# Substitutions in a minibinder against a bacterial DUF5615 domain-containing protein

The minibinder covers a mixed surface on its target, a bacterial DUF5615 domain-containing protein: an arginine-rich strand, a hydrophobic patch between helix and sheet, and a cluster of aspartates.

Target sequence: MNFFSDHDVYGQTIKFLHAHGHSVTRAQDVGLADAEDLEILRHATNHNLILLTRDSDFGILVFQQQEYSRGVIFLRVHPITLHAVHQQLLRVLAELTEAELYRSFITVESTRYRLRKLP

Starting binder: LRALLRDPDLTPEQRAIVRALFFLEFDKLAYADSVVDAATGERRVFSEEEKRRVRAYFERLRREVEEGGVAAAERIAARLDDDDADDRGVRRVV

Structure prediction before any mutation:
């Protein structure tokens, strides 16, 4: 699949996704390196890309401020949990259909993933 | 709120409080419709009543941060960084 990442997603995560047959366009690759979260969210939405992020602020944008989204994967990850969270990310991509991914806000953690329908 | 975390004038203590409040608001708003456990592969789907209990749980933690200051914020921030502690707290209310 083709994902859009904000500027805070680890390079190791992008390499991991590439190694498993996915592509990632980064915010810095499209001139959005210094963009605010709302602009990043709107770029992903307008291009029908699922947003990869480590920033829970996108949850507030989507659920509190009701900003439209075509799908978000929130990686609740830091350097010592990278391997475990990457394994859960593979499970998300294997167990959910594209249609489910496009209508969901998914929180990926070291021991589980959490699914919430987009409003 | 993200702009507040970038403020260079925040003490480490103030930053812990702002971070804890931010994560608690996110979990209150958007915790889950369902959760899939890594060990079992089992999907747990939350009813509307269970979602209300989860929201109330995170609202209670938010009040603890507001009332308890830096010590409460540091304790709760450490808990939020531990996925298992967070999940155990939610399981107790659903």
């Amino acid at each position: 699949m083709n994902f859009f990442s904000d500027h805070d997603v680890y390079g190791q995560t992008i390499k991991f996704l590439h190694a498993h047959g996915h592509s990632v366009t980064r915010a810095q690759d499209v001139g959005l390196a210094d963009a605010e979260d709302l602009e990043i969210l709107r770029h992903a939405t307008n291009h029908n890309l699922i947003l990869l992020t480590r920033d829970s602020d996108f949850g507030i944008l989507v659920f509190q401020q009701q900003e439209y989204s075509r799908g978000v994967i929130f990686l609740r990850v830091h350097p010592i949990t990278l391997h475990a969270v990457h394994q859960q990310l593979l499970r998300v991509l294997a167990e959910l259909t594209e249609a489910e991914l496009y209508r969901s806000f998914i929180t990926v953690e070291s021991t589980r993933y959490r699914l919430r329908k987009l409003p | 709120l993200r702009a507040l975390l970038r403020d260079p004038d925040l003490t480490p203590e103030q930053r812990a409080i702002v971070r804890a409040l931010f994560f608690l608001e996110f979990d209150k708003l958007a915790y889950a419709d369902s959760v899939v456990d890594a060990a079992t592969g089992e999907r747990r789907v939350f009813s509307e009543e269970e979602k209300r209990r989860v929201r109330a749980y995170f609202e209670r933690l938010r009040r603890e941060v507001e009332e308890g200051g830096v010590a409460a914020a540091e304790r709760i921030a450490a808990r939020l960084d531990d996925d298992d502690a967070d999940d155990r707290g939610v399981r107790r209310v659903v």

All structures and binding effects here are computed, not measured, and may be mistaken. Each candidate is made from, and compared with, the baseline, meaning the best design so far. Substitutions are always in the binder.

1. Glu25 hydrogen-bonds to target Gln64, Asp33 pairs backbones with target Leu115 and salt-bridges Arg116, and Asp87 salt-bridges target Arg112. What do p.Glu25Ala, p.Asp33Gly and p.Asp87Glu do? Prediction: Predicted affinity decreases sharply, and no reliable pose emerges. Removing two polar side chains and loosening a strand with glycine may both contribute.

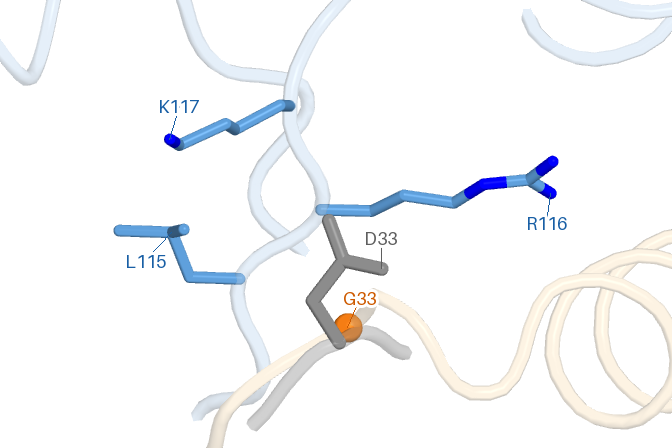
Substitution p.Asp33Gly (old side chain gray, new orange) beside target Leu115, Arg116 and Lys117 (blue). In every panel, a dashed line is a polar contact in that particular model; the text follows the consensus of the predictions, so the two can differ.

2. Loop residue Ala32 rests against target Arg114, and strand residue Val35 against target Arg112 and Arg114. How do p.Ala32Asp and p.Val35Leu fare? Prediction: The pair is predicted to be strongly deleterious. The binder cannot be placed with confidence, perhaps because larger side chains crowd the target strand.

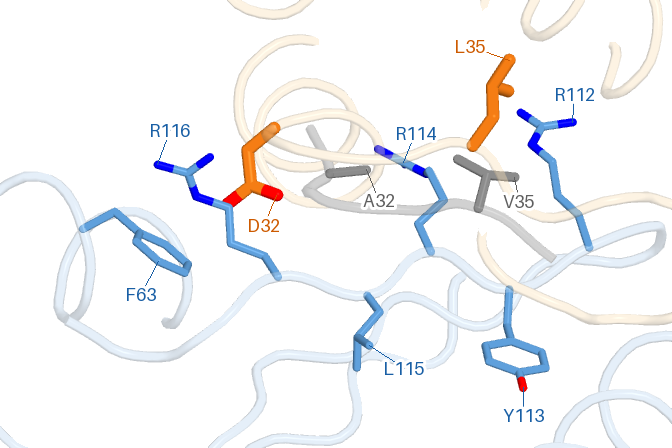
Substitutions p.Ala32Asp and p.Val35Leu, overlaid on the baseline pose near target Arg112 and Arg114.

3. On the binder's helices, Phe22 grazes target Ser56, Asp57 and Ile60, while Leu80's backbone hydrogen-bonds to target Arg76. What follows from p.Phe22Gln and p.Leu80Phe? Prediction: Predicted affinity increases, and both enter the baseline. Gln22 hydrogen-bonds to target Asp57, plausibly suiting this polar spot, while Phe80 only brushes target Arg76 and His78. Binder Arg2 trades salt bridges with target Asp8 and Asp55 for one with Asp57.

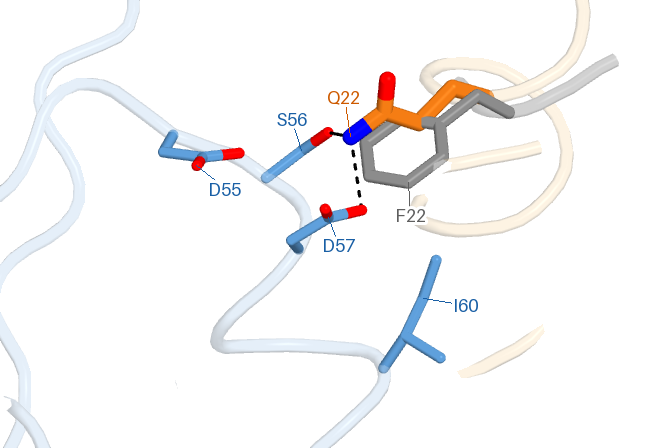
Substitution p.Phe22Gln near target Ser56, Asp57 and Ile60.

4. Helical Phe26 sits against target Ser56, Gly59, Phe74 and Phe105, and Val36 pairs with and leans on target Tyr113. What about p.Phe26Tyr with p.Val36Ala? Prediction: Predicted affinity decreases greatly, leaving the pose uncertain. Burying a hydroxyl in a hydrophobic patch could be costly, as could trimming the strand's packing.

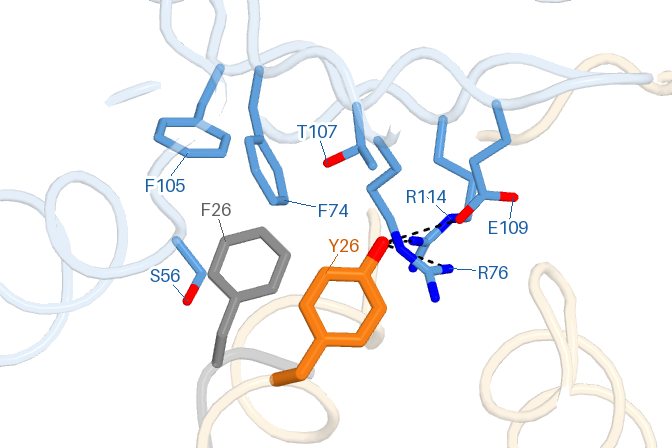
Substitution p.Phe26Tyr near target Ser56, Phe74 and Phe105.

5. Phe23 lies against target Phe74 and Arg76, Phe26 occupies the hydrophobic patch, and Asp83 hydrogen-bonds to target Ser110. What do p.Phe23Lys, p.Phe26Ile and p.Asp83Glu bring? Prediction: The set is predicted to be severely deleterious, with no dependable complex. Losing two aromatic rings from one helix face is a plausible cause.

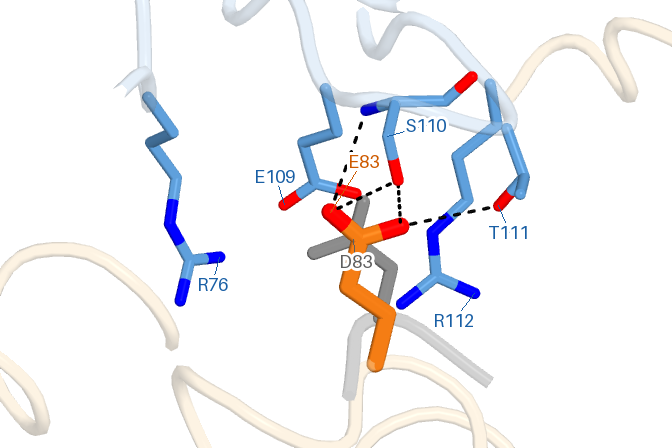
Substitution p.Asp83Glu beside target Glu109, Ser110 and Thr111.

6. Arg2, in the first helix, salt-bridges target Asp57, and Phe23 contacts target Phe74 and Arg76. How do p.Arg2Lys and p.Phe23Ile compare? Prediction: They are predicted to be roughly neutral, so the baseline stays. Lys2 salt-bridges target Asp37 and Asp55, Ile23 merely skims target Arg76, and binder Asp27 gains a salt bridge to that arginine. New charge pairs may offset lost packing.

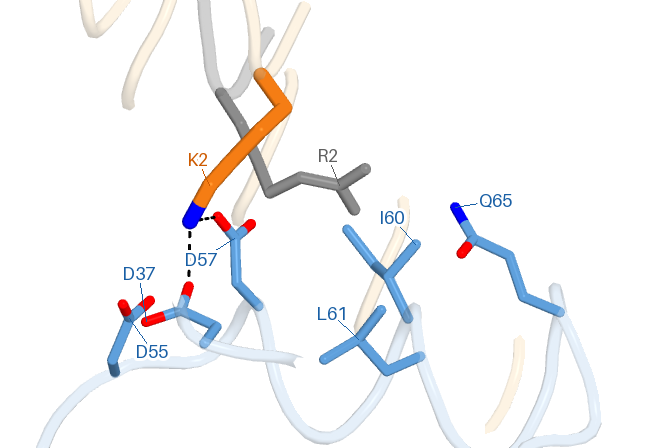
Substitution p.Arg2Lys near target Asp37, Asp55 and Asp57.

7. Phe23 and Phe26 both meet target Phe74, and Asp83 bonds to target Ser110. What results from p.Phe23Arg, p.Phe26Ile and p.Asp83Glu? Prediction: Predicted affinity decreases. Glu83 keeps the Ser110 bonds, but Arg23 finds no lasting partner, and Ile26 contacts target Ser56 and Ile60 instead of the aromatic rings, a likely cost. Only position 23 differs from candidate 5, so arginine seems better tolerated there than lysine.

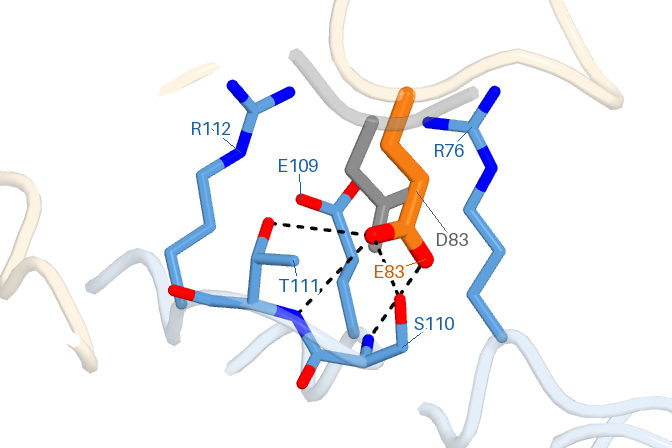
Substitution p.Asp83Glu near target Glu109, Ser110 and Arg112.

8. Helical Leu29 presses on target Ile60 and Gln64, and Ala32 on target Arg114. What happens with p.Leu29Asp and p.Ala32Asp? Prediction: Predicted affinity decreases steeply, and the binder's placement is unresolved. Despite the target's nearby arginines, carboxylates probably fit these packed sites poorly.

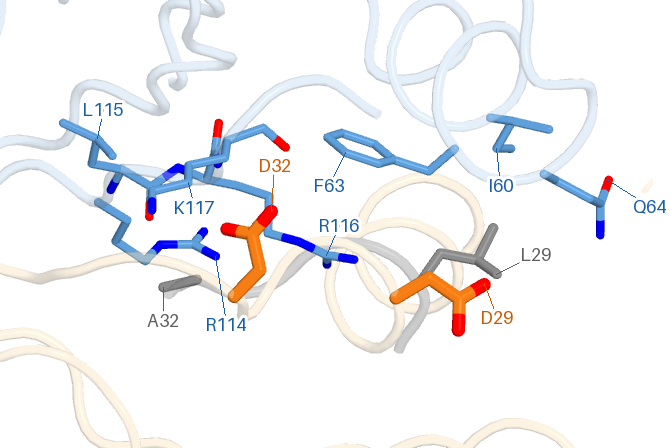
Substitutions p.Leu29Asp and p.Ala32Asp, overlaid on the baseline pose near target Ile60 and Arg114.

9. Arg2 pairs with target Asp57, Phe23 meets target Phe74 and Arg76, and loop residue Ala38 shares a backbone hydrogen bond with target Thr111. What of p.Arg2Met, p.Phe23Pro and p.Ala38Asp? Prediction: The trio is predicted to be highly deleterious and yields no trustworthy pose. Proline may distort the helix, though either charge change could also matter.

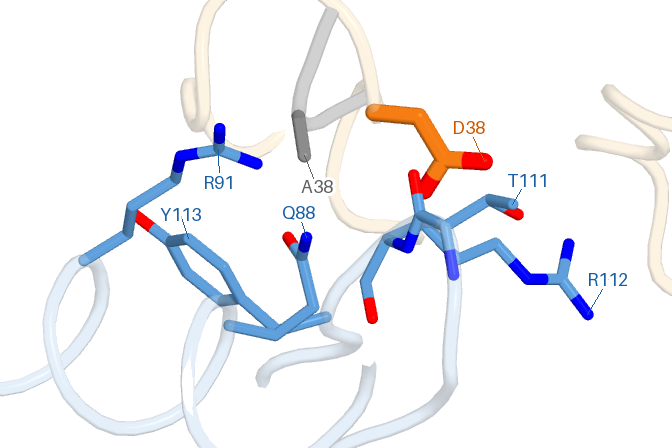
Substitution p.Ala38Asp, overlaid on the baseline pose near target Arg91 and Thr111.

10. Asp33 and Ser34 pair backbones with target Leu115, and Asp33 also engages target Arg116 and Lys117. How do p.Asp33Phe and p.Ser34Ile perform? Prediction: Predicted affinity decreases drastically, without a settled pose. Phenylalanine cannot supply aspartate's salt bridge or side-chain hydrogen bond, which may explain part of the loss.

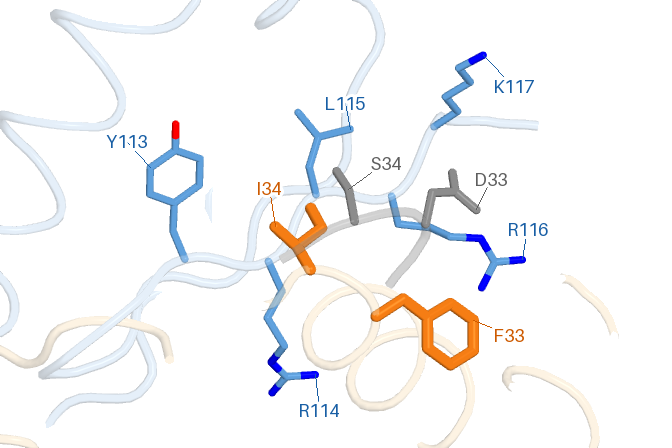
Substitutions p.Asp33Phe and p.Ser34Ile, overlaid on the baseline pose near target Leu115 and Arg116.

11. Helical Arg62 and Arg88 make no persistent target contact. What do p.Arg62Glu and p.Arg88Glu change? Prediction: The pair is predicted to be beneficial and is carried forward. Neither glutamate engages the target. Binder Asp27 replaces Asp86 as the salt-bridge partner of target Arg76, and binder Arg2 loses its bridge to target Asp57. These contacts leave the gain unexplained, though a more negative binder may suit the arginine-rich surface.

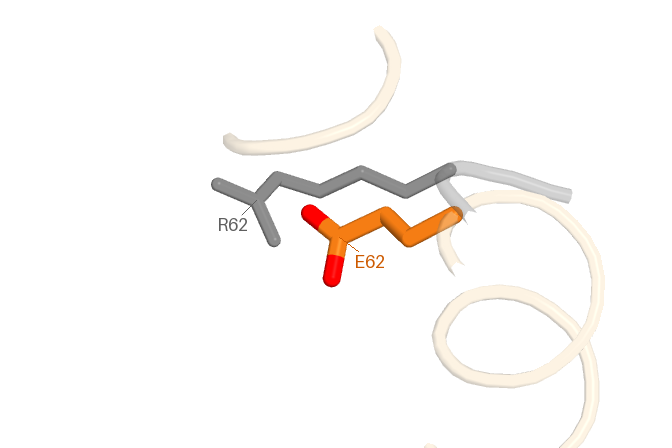
Substitution p.Arg62Glu, with no target residue close enough to draw.

12. Phe23 and Phe26 still contact target Phe74, and Asp83 target Ser110. How do p.Phe23Arg, p.Phe26Ile and p.Asp83Glu fare on this baseline? Prediction: Again, predicted affinity decreases. Glu83 retains its hydrogen bonds, Arg23 just grazes target Ser56, and Ile26 meets target Ser56, Gly59 and Ile60. Polar contacts gained elsewhere apparently cannot replace the aromatic packing.

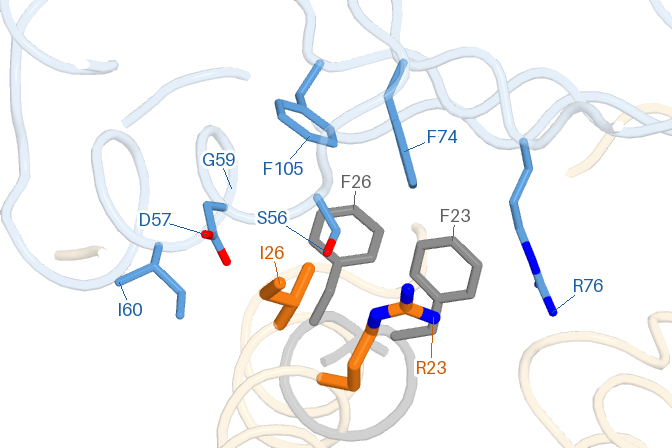
Substitutions p.Phe26Ile and p.Phe23Arg near target Ser56, Ile60 and Phe74.

13. Helical Arg19 has no stable target partner, and strand residue Arg43 lightly touches target Leu96 and Tyr113. What follows from p.Arg19Leu and p.Arg43Lys? Prediction: This candidate is predicted to be deleterious. Neither new residue holds a target contact, and binder Arg2 regains its bridge to target Asp57, so the contacts offer no clear explanation.

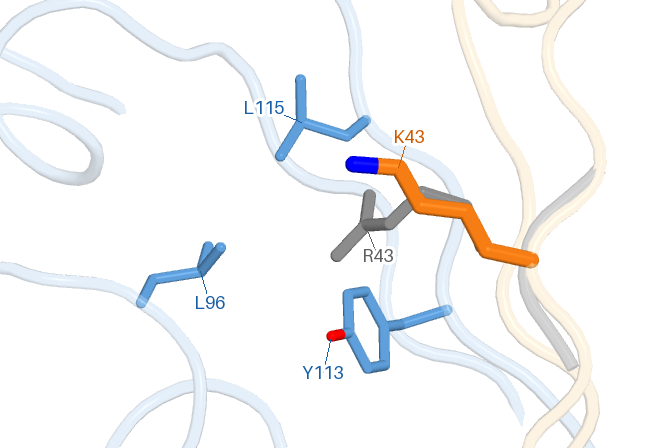
Substitution p.Arg43Lys near target Leu96, Tyr113 and Leu115.

14. Arg19 lacks a regular target contact, Asp33 salt-bridges target Arg116, and Val35 rests on target Arg112 and Arg114. What about p.Arg19Lys, p.Asp33Glu and p.Val35Ala? Prediction: Predicted affinity decreases sharply, and no convincing complex forms. Charges are conserved, so side-chain length and packing along the strand probably matter.

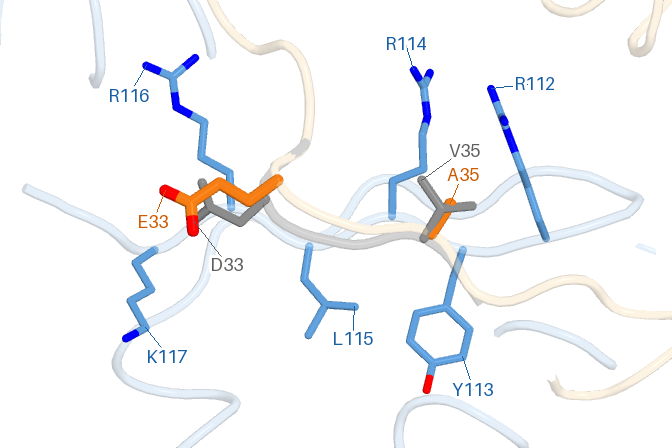
Substitutions p.Asp33Glu and p.Val35Ala beside target Arg112, Arg114 and Arg116.

15. Phe23 contacts target Phe74 and Arg76, Arg79 has no consistent target partner, and Asp86 salt-bridges target Arg112 near the like-charged Glu109. What do p.Phe23Trp, p.Arg79Ile and p.Asp86Leu do to these helical sites? Prediction: Predicted affinity increases, and all three join the baseline. Trp23 lies against target Arg76 and His78, Ile79 stays unengaged, and Leu86 brushes target Arg76, Glu109 and Arg114. Binder Arg2 adds bridges to target Asp37 and Asp57. The broader ring and reduced repulsion may both help.

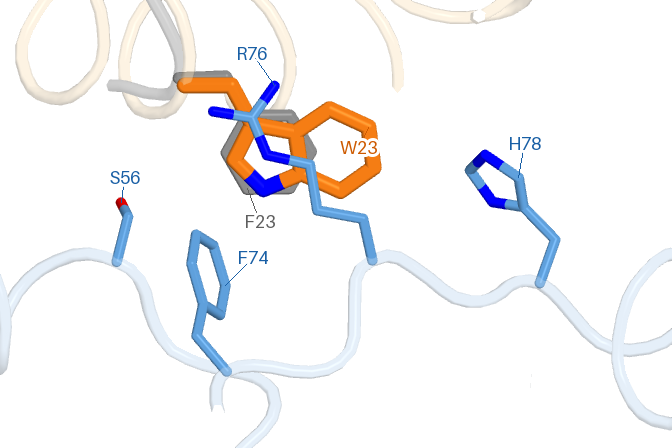
Substitution p.Phe23Trp near target Phe74, Arg76 and His78.

16. Arg2 now salt-bridges target Asp37, Asp55 and Asp57, while Ala38 nestles against target Arg91 and Thr111. How do p.Arg2Trp and p.Ala38Leu fare? Prediction: They are predicted to be strongly deleterious, with no reliable placement. Lost charge pairing and a crowded loop are both plausible reasons.

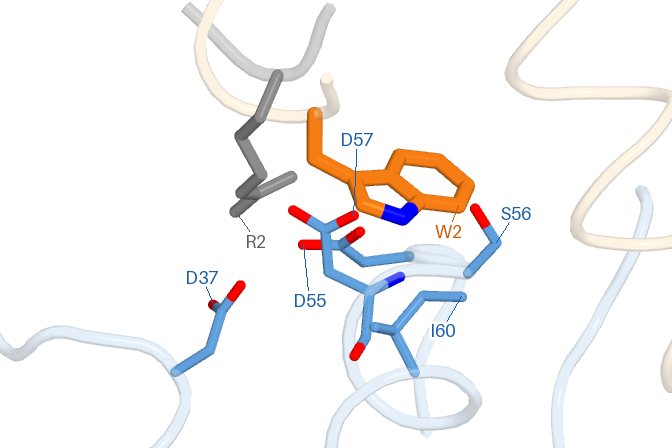
Substitution p.Arg2Trp, overlaid on the baseline pose near target Asp37, Asp55 and Asp57.

17. With Arg2 at the target's aspartates and Ala32 against target Arg114, what results from p.Arg2Trp and p.Ala32Glu? Prediction: Predicted affinity decreases greatly, and the pose is undetermined. Tryptophan cannot form salt bridges, and position 32 may lack room for an acid, although no candidate changes it alone.

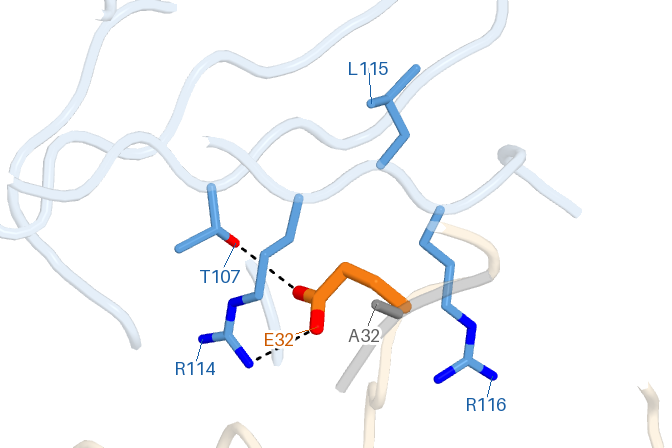
Substitution p.Ala32Glu near target Arg114, Leu115 and Arg116.

18. Leu29 covers target Ile60, Phe63 and Gln64, and Val35 touches target Arg112 and Arg114. What do p.Leu29Gln and p.Val35Tyr bring? Prediction: The combination is predicted to be deleterious. Gln29 gives up that packing and makes a backbone hydrogen bond to target Arg116, while Tyr35 keeps only target Arg114. Binder Arg2 loses its bridges to target Asp37 and Asp55. Reduced nonpolar contact probably contributes.

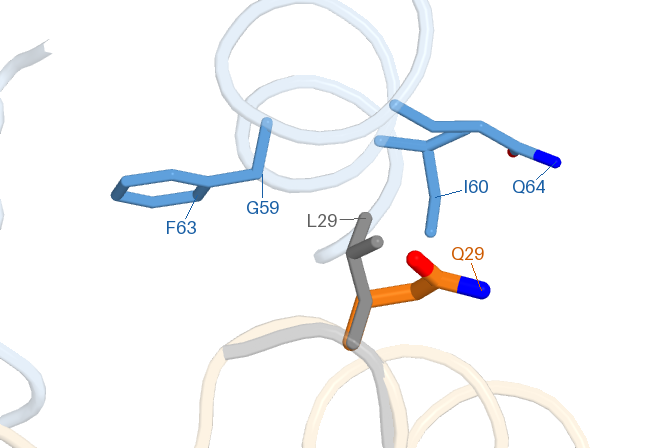
Substitution p.Leu29Gln near target Ile60, Phe63 and Gln64.

19. Leu29 lies on target Ile60, Phe63 and Gln64, and Asp33 bonds to target Leu115, Arg116 and Lys117. What happens with p.Leu29Ile and p.Asp33Tyr? Prediction: Predicted affinity decreases steeply. Ile29 misses Phe63, Tyr33 only leans on Arg116, and binder Arg2 loses its bridges to target Asp37 and Asp57. The lost strand pairing and salt bridge at position 33 are likely contributors.

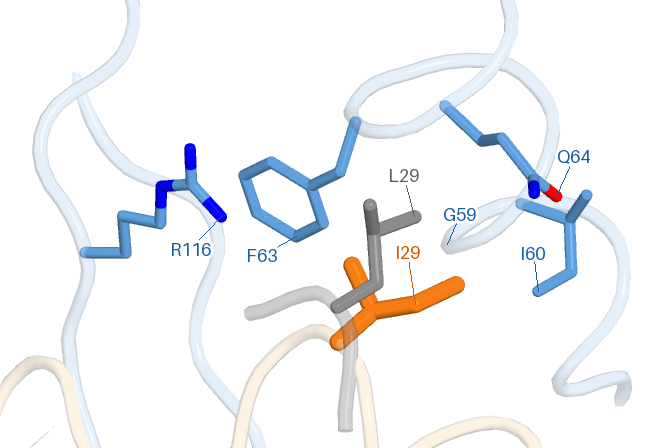
Substitution p.Leu29Ile near target Ile60, Phe63 and Gln64.

Candidate 15 is the best design overall, with a confidently modelled interface and predicted affinity far above the start. It carries p.Phe22Gln, p.Phe23Trp, p.Arg62Glu, p.Arg79Ile, p.Leu80Phe, p.Asp86Leu and p.Arg88Glu.

Final binder: LRALLRDPDLTPEQRAIVRALQWLEFDKLAYADSVVDAATGERRVFSEEEKRRVRAYFERLEREVEEGGVAAAERIAAIFDDDDALDEGVRRVV

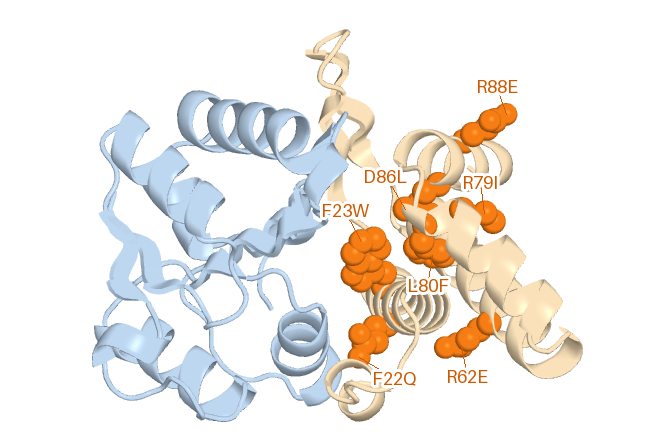
The final complex, with target pale blue, binder pale orange and side chains differing from the start as orange spheres.

Because substitutions come in groups, lessons about single positions are inferences. The predictions favor a binder strand paired with target Tyr113 and Leu115, with aspartate at binder position 33 for target Arg116, valines at 35 and 36, and small alanines at 32 and 38. On the binder's second helix, they favor phenylalanine at 26 and leucine at 29 for the hydrophobic patch, a large aromatic at 23, a polar residue at 22, and aspartate at 27 for target Arg76 and Arg114.

The favored designs also keep a positive residue at binder position 2 facing the target's aspartates, and acids at 83 and 87 near target Ser110 and Arg112. A more negative surface away from the interface may help. The predictions disfavor combinations that put bulk or acid at 32 or 38, replace Asp33, make position 29 polar, remove the charge at 2, or strip the aromatic rings from 23 and 26.